Designing a nanobody against a Hydrogenophilaceae RNA-binding protein

The starting design was a 117-residue nanobody that found no reliable placement on its target, an RNA-binding protein from Hydrogenophilaceae. All structures and outcomes here are predictions, with no binding measurements behind them.

Target sequence: MAALTIDSDQRRALRAQAHHLKPVVMIASKGLTPAVLAEIDRALTAHELIKIRVTGAERDIRAQYLETICDTLDCAPVQLLGNLLLVWRPNPEKRAETPRASRAKTADNNNAAAFVRRARRQALTKKRNHS

Starting nanobody: QWQLVESGGGLVQAGGSLRLSCTASGFTVSDYDMGWYRQTAGNEREWVAFILARGRLIYADSVKGRFTISRDNAKNTVYLQMNSLKPEDTAVYYCAAAAYGSDELSWGQGTPVTVSS

Computed backbone of the complex, before any changes:
């Protein structure tokens, strides 16, 4: 619901880590649509630190996008550089991952629930295709 | 086939509340990014609120703090609770669904909302 706050040292470290990153999401003429926001949310969950390319917008609009993204998706604005937005959101599940053997039962239960949800979705798609 | 049916629209005084419902058939709402657009005469549809398949809620700035989107998977229904309504919220509200990772939208028929001053 609100942008993540990071200090100057953390922001500098994130910029350094991001130097070689390629953009993984593009904002085009339609702007910040639900589809774009959903794609950014997925990318943040998977990668934590991402670049977003903006095409066809002036700097003021690109700055507005950065603010809106971070307020909406609870991420930190790291940098606005040309037509690129750099944003960061930690994923505690990814950071808290432990060796599989030491967490097998508890993690398998959580992963099994996620697996069942995913398999059920695929089964519904298969049924729809046969109907 | 795949259908989205909206309900709950109507006439309400400013400051009032309405709850819109969107019931899906032919697919499971939790498998899709689901939400609401609205449209005033002579304008393009604008998005209002979405609940992503993974559960994250997103809101347009104009409705943050006033509108709440939710999902009832047992009823295969998405809701938009609209509080503190303003005359500028007057529009036809459309339910929309997008497949996970897709930019194609499926639409309902629309439900009109009128907020009088």

Residues are numbered sequentially along each chain, not by an antibody scheme. Every change was made in the nanobody's binding loops (CDR1 to CDR3), and each design was built from the running best and compared with it.

1. The first design made Phe50→Leu/Leu52→Ile/Arg56→His in CDR2, where the old residues had no assignable contacts. It came out behind the start in the prediction. Reshaping two hydrophobic side chains and removing a positive charge left the placement unresolved.

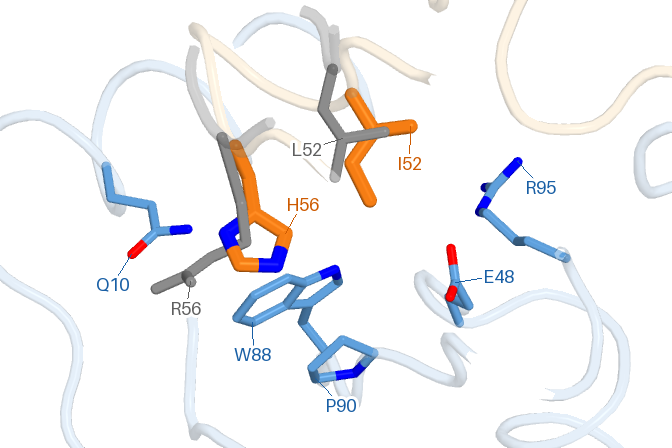
Overlay of Arg56→His/Leu52→Ile with target Gln10, Glu48 and Trp88, showing old side chains in gray, new ones in orange and target residues in blue. Throughout, dashed lines are the polar contacts of just the one model drawn; a bond that most other predictions lack is treated as absent in the text.

2. Ile58→Val/Asp103→Pro shortened a CDR2 side chain and put a rigid residue in CDR3, again at positions without known partners. The prediction put it behind. No dependable pose emerged to explain why.

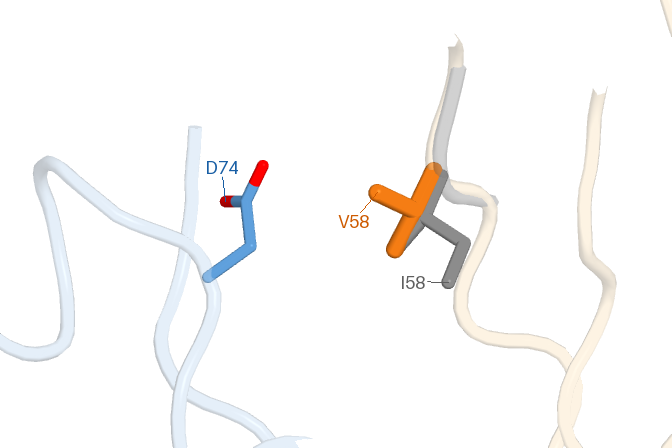
Overlay of Ile58→Val with target Asp74.

3. In CDR1, whose contacts were equally undefined, Asp31→Ser/Tyr32→Trp removed an acid and enlarged an aromatic ring. This design came out behind, and its position on the target stayed uncertain.

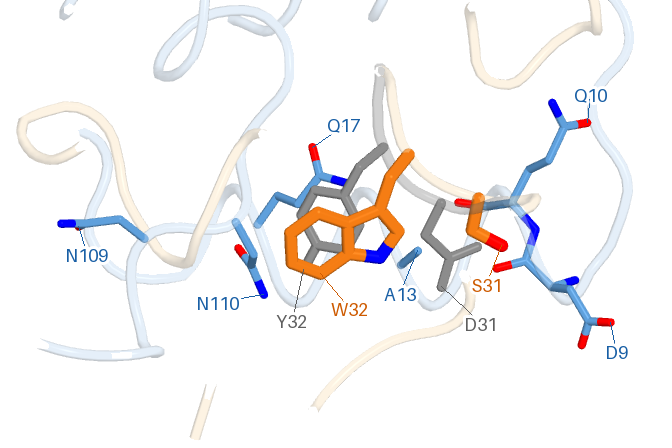
Overlay of Asp31→Ser/Tyr32→Trp with target Asp9, Gln10, Ala13 and Gln17.

4. Gly26→Ser/Leu52→Met/Tyr100→Ile altered one residue in each loop, none with an established partner. It fell behind in the prediction, still without a trustworthy interface to interpret.

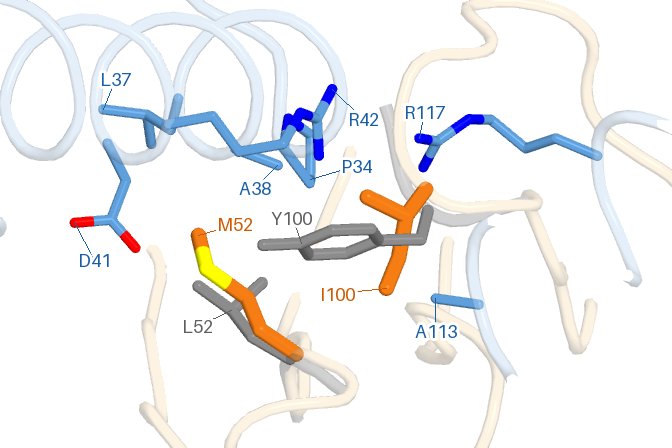
Overlay of Leu52→Met/Tyr100→Ile with target Pro34, Ala38, Asp41 and Arg42.

5. Gly26→Trp/Thr28→Val/Arg54→Gln made CDR1 more hydrophobic and removed a CDR2 charge, with no earlier contacts to go by. The design came out behind. It did not settle on a site, and the start remained the running best.

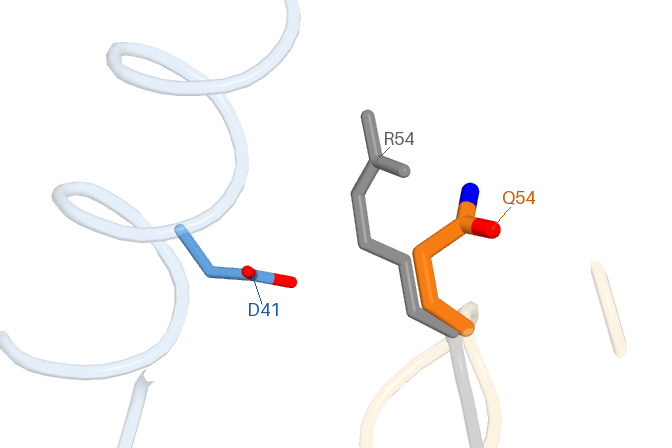
Overlay of Arg54→Gln with target Asp41.

6. Asp33→His/Arg54→Ser/Ala98→Leu replaced charged residues in CDR1 and CDR2 and enlarged a small one in CDR3, all without defined contacts. The design came out far ahead in the prediction and became the running best. The nanobody now sat against a target helix, with His33 on target Ala38, Leu98 against target Pro34 and Ala35, and Ser54 grazing target Asp41. Proline and alanine offer a nonpolar surface, which probably suited leucine and accepted histidine more readily than a charged aspartate. The three changes came together, so none can take the credit alone.

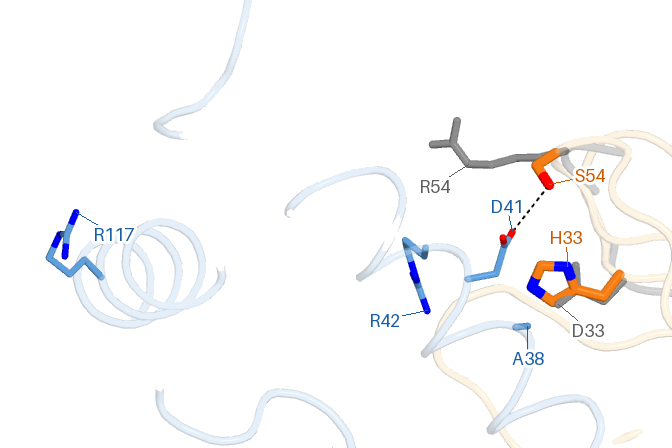
Asp33→His/Arg54→Ser with target Ala38, Asp41 and Arg42.

7. Next came Phe50→Leu/Leu52→Tyr/Tyr100→Trp. Phe50 had rested on target Pro34, Leu52 on target Ala38 and Asp41, and Tyr100 on target Arg42. The prediction placed this design behind. In a different pose, Leu50 met target Pro92 and Tyr52 met target Asp74, while Trp100 lay against target Gln10, Leu14, Gln17 and Trp88, with a backbone hydrogen bond to that Gln10. The altered side-chain sizes may have spoiled the fit to the original helix.

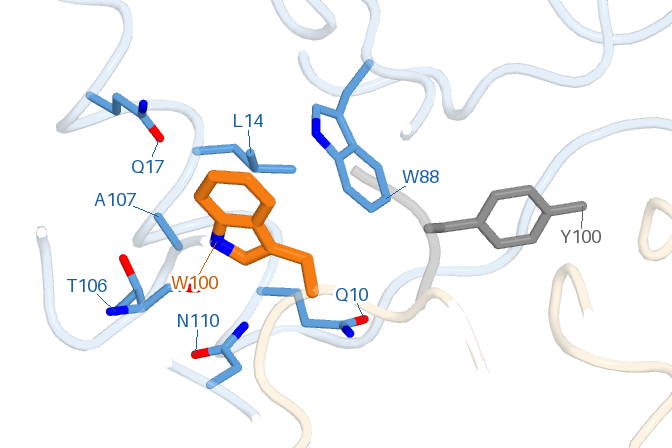
Overlay of Tyr100→Trp with target Gln10, Leu14, Gln17 and Trp88.

8. Leu57→Val/Ile58→Leu made conservative swaps in CDR2, where Leu57 had brushed target Met1 and Ile58 had lain against target Leu37 and Thr72. It came out behind. The pose shifted, Leu58 kept only target Leu37, and Val57 just reached target Thr72. Isoleucine's branching may have been better suited to spanning those two helical residues.

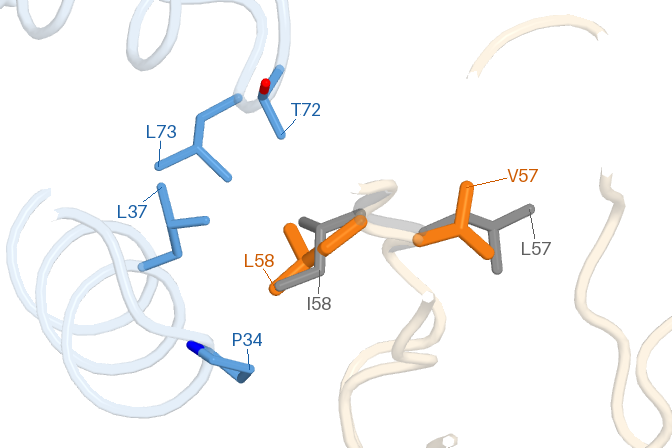
Overlay of Leu57→Val/Ile58→Leu with target Pro34, Leu37, Thr72 and Leu73.

9. In Ala53→Ile/Tyr100→Pro, the CDR2 alanine had lacked a lasting partner and the CDR3 tyrosine had leaned on target Arg42. This design came out ahead in the prediction, and both changes were carried forward. Neither new residue touched the target consistently, so the contacts do not explain the gain. Proline restricts the backbone and may have steadied a useful loop shape.

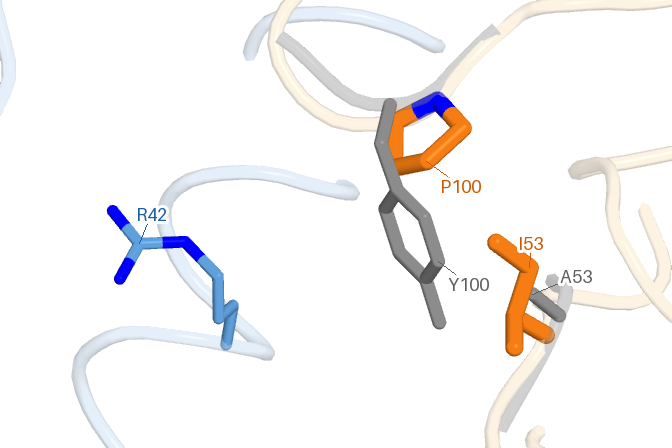
Ala53→Ile/Tyr100→Pro with target Arg42.

10. Phe50→Tyr/Asp103→Tyr added a hydroxyl to the ring on target Pro34 and replaced an acid that had skimmed target Ala35. The design finished behind the running best. Tyr50 still met target Pro34, and Tyr103 lay on target Ala35 and Val36. However, nanobody Tyr37 and Leu98 lost target Pro34, and nanobody Trp47 lost its hydrogen bond to the backbone of target Leu32. The extra bulk probably disturbed the neighboring fit.

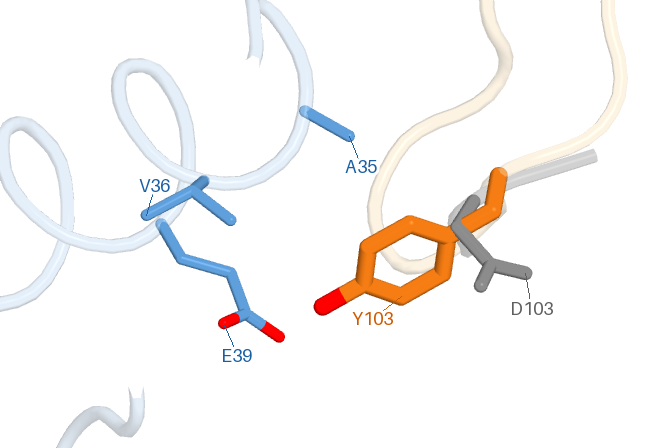
Asp103→Tyr with target Ala35, Val36 and Glu39.

11. His33→Asp/Pro100→Tyr/Glu104→Arg restored two starting residues and reversed a CDR3 charge. Of the residues replaced, only His33 had a steady partner, target Ala38. The prediction put the design behind. Asp33 formed a salt bridge with target Arg42 and Tyr100 rested on that arginine, while Arg104 found no partner. Nanobody Trp47 lost its bond to target Leu32. An exposed salt bridge competes with water and may have been too little compensation.

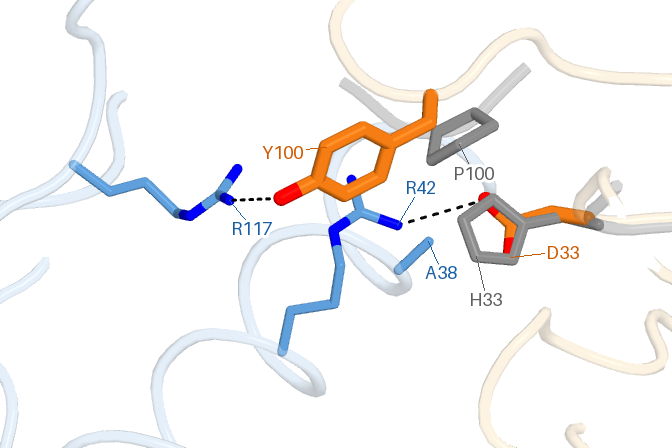
His33→Asp/Pro100→Tyr with target Ala38 and Arg42.

12. Phe50→Lys/Leu98→Pro/Asp103→Trp changed two residues that had covered target Pro34, along with the acid at the edge of target Ala35. It came out far behind, and the nanobody no longer had a reliable placement. A charge at position 50 and a proline at 98 plausibly broke up the nonpolar contact, though the bulky tryptophan may have contributed.

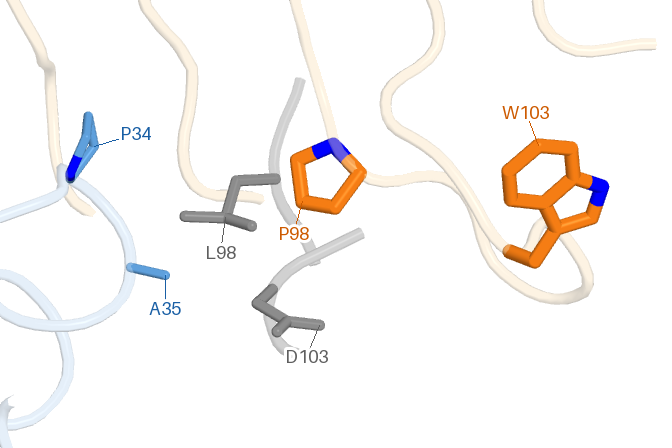
Overlay of Leu98→Pro/Asp103→Trp with target Pro34 and Ala35.

13. The next design carried Leu52→Val/Arg56→Lys/Ser102→Thr. Arg56 had formed salt bridges with target Asp41 and Asp74 and lain against target Leu73, close to the like charge of target Arg89. Leu52 had touched target Ala38 and Asp41, and Ser102 had grazed target Ala35. The prediction left it far behind. Val52 and Thr102 kept the same partners, but Lys56 lost the bridge to target Asp41. Nanobody Tyr37 also lost target Pro34, and nanobody Trp47 lost target Leu32 and Leu37. Lysine's single amino group probably could not span both acids as arginine's broad guanidinium group had.

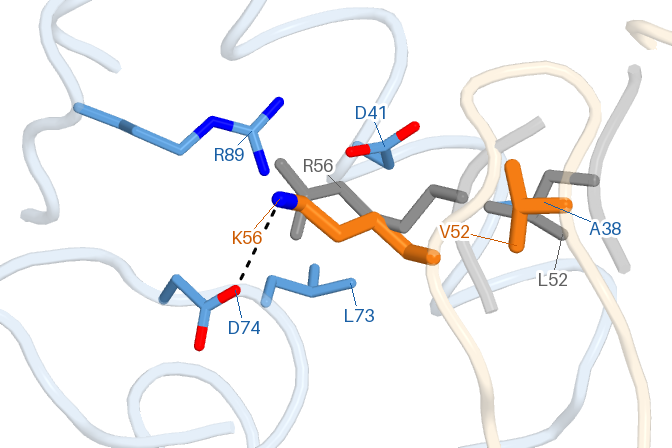
Leu52→Val/Arg56→Lys with target Ala38, Asp41, Leu73 and Asp74.

14. Arg56→Gly/Tyr59→Val/Asp103→Ile replaced the bridging arginine, a tyrosine without steady contacts and the acid beside target Ala35. This design came out far behind in the prediction. Its pose could not be trusted, plausibly because glycine has no side chain to hold either target aspartate.

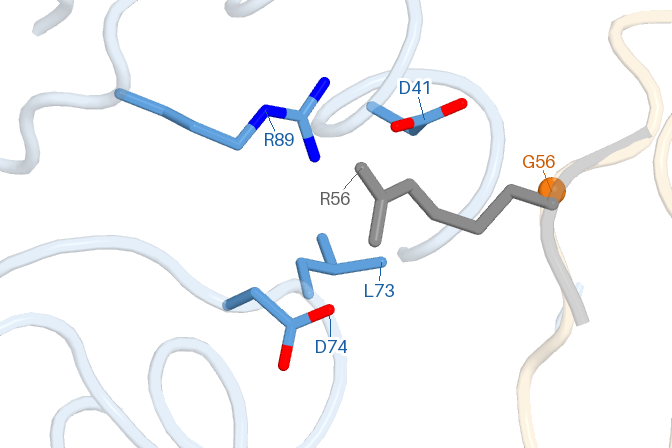
Overlay of Arg56→Gly with target Asp41, Leu73, Asp74 and Arg89.

15. Arg56→His/Asp103→Val again changed the residues that had linked target Asp41 and Asp74 and brushed target Ala35. It came out behind. His56 stayed on target Leu73 and hydrogen-bonded to target Arg89, Val103 remained marginal, and nanobody Ile58 gained target Pro34. Relieving the repulsion between the arginines apparently did not repay the lost salt bridges.

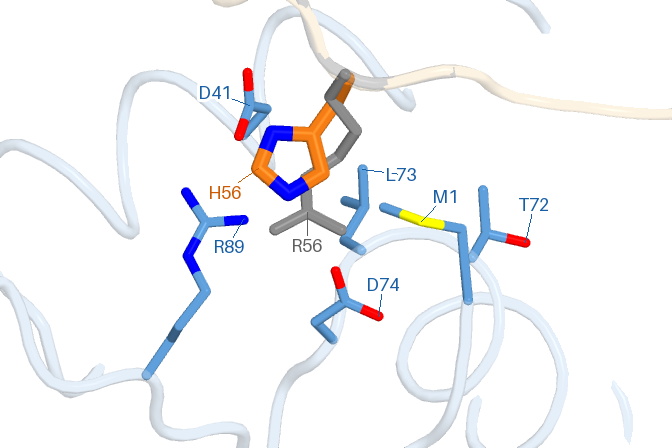
Overlay of Arg56→His with target Asp41, Leu73, Asp74 and Arg89.

16. Arg56→Gln/Tyr59→Thr/Ser102→Asn put a neutral amide between the target aspartates and changed two residues that had made little or no contact. The prediction placed it behind. Gln56 touched target Asp41 and Leu73 and hydrogen-bonded to target Asp74 and the backbone of target Thr72. Thr59 and Asn102 grazed target Met1 and Ala35 respectively, and nanobody Ile58 gained target Pro34. Neutral hydrogen bonds seemed a poor substitute for charge pairing here.

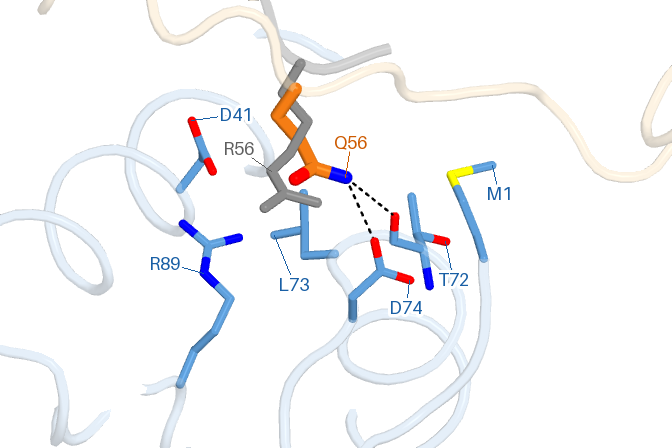
Arg56→Gln with target Asp41, Thr72, Leu73 and Asp74.

17. Ser102→Thr/Asp103→Pro altered two CDR3 neighbors that had only skimmed target Ala35. The design came out behind. Both contacts stayed faint, and nanobody Gly101 gained a backbone hydrogen bond to target Glu39, so the contacts do not account for the result.

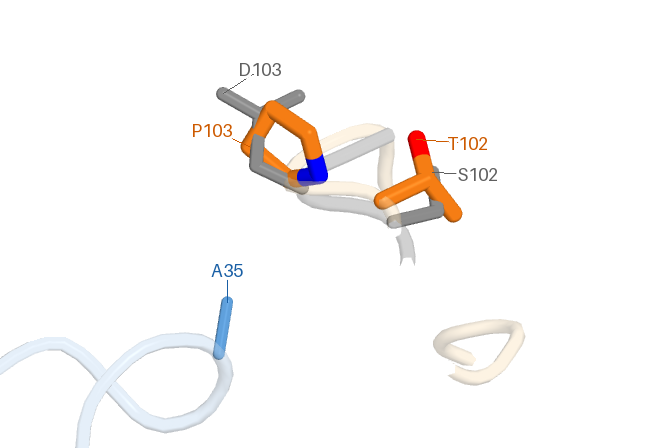
Ser102→Thr/Asp103→Pro with target Ala35.

18. His33→Met/Arg56→Leu put hydrophobic side chains in place of the histidine on target Ala38 and the arginine between the target acids. It fell far behind in the prediction. Met33 reached target Pro34 as well as Ala38, but Leu56 only rested against target Asp41, and nanobody Tyr37 lost target Pro34. Leaving the acids without their positive partner was a likely cost.

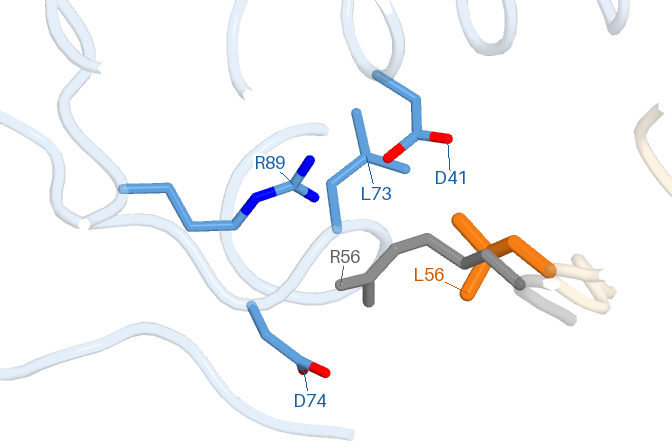
Arg56→Leu with target Asp41, Leu73, Asp74 and Arg89.

The overall best was design 9, carrying Asp33→His/Ala53→Ile/Arg54→Ser/Ala98→Leu/Tyr100→Pro. It came out far ahead of the start, with moderate confidence in its predicted interface.

Final nanobody: QWQLVESGGGLVQAGGSLRLSCTASGFTVSDYHMGWYRQTAGNEREWVAFILISGRLIYADSVKGRFTISRDNAKNTVYLQMNSLKPEDTAVYYCAALAPGSDELSWGQGTPVTVSS

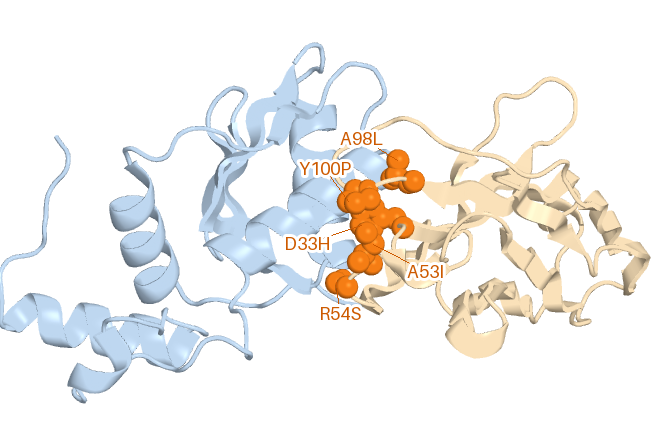
The final complex, with the target in pale blue, the nanobody in pale orange and side chains that differ from the start as orange spheres.

The predictions favor a binder that covers the target's helical patch of Pro34, Ala35, Leu37 and Ala38 with closely fitting nonpolar and aromatic side chains. In the nanobody these were His33, Phe50, Leu52, Ile58 and Leu98, together with framework Tyr37 and Trp47, the latter also hydrogen-bonding to the backbone of target Leu32. Beside that patch, they favor arginine at nanobody position 56 to bridge target Asp41 and Asp74, and a small polar residue at 54, where serine hydrogen-bonded to target Asp41 in the final model. Nanobody Ile53 and Pro100 were favored as a pair despite lacking steady contacts.

The predictions argue against replacing nanobody Arg56, putting charge on the nonpolar patch, or gaining peripheral contacts at the expense of the framework ones. Every design combined several changes, so these preferences for individual positions remain inferences.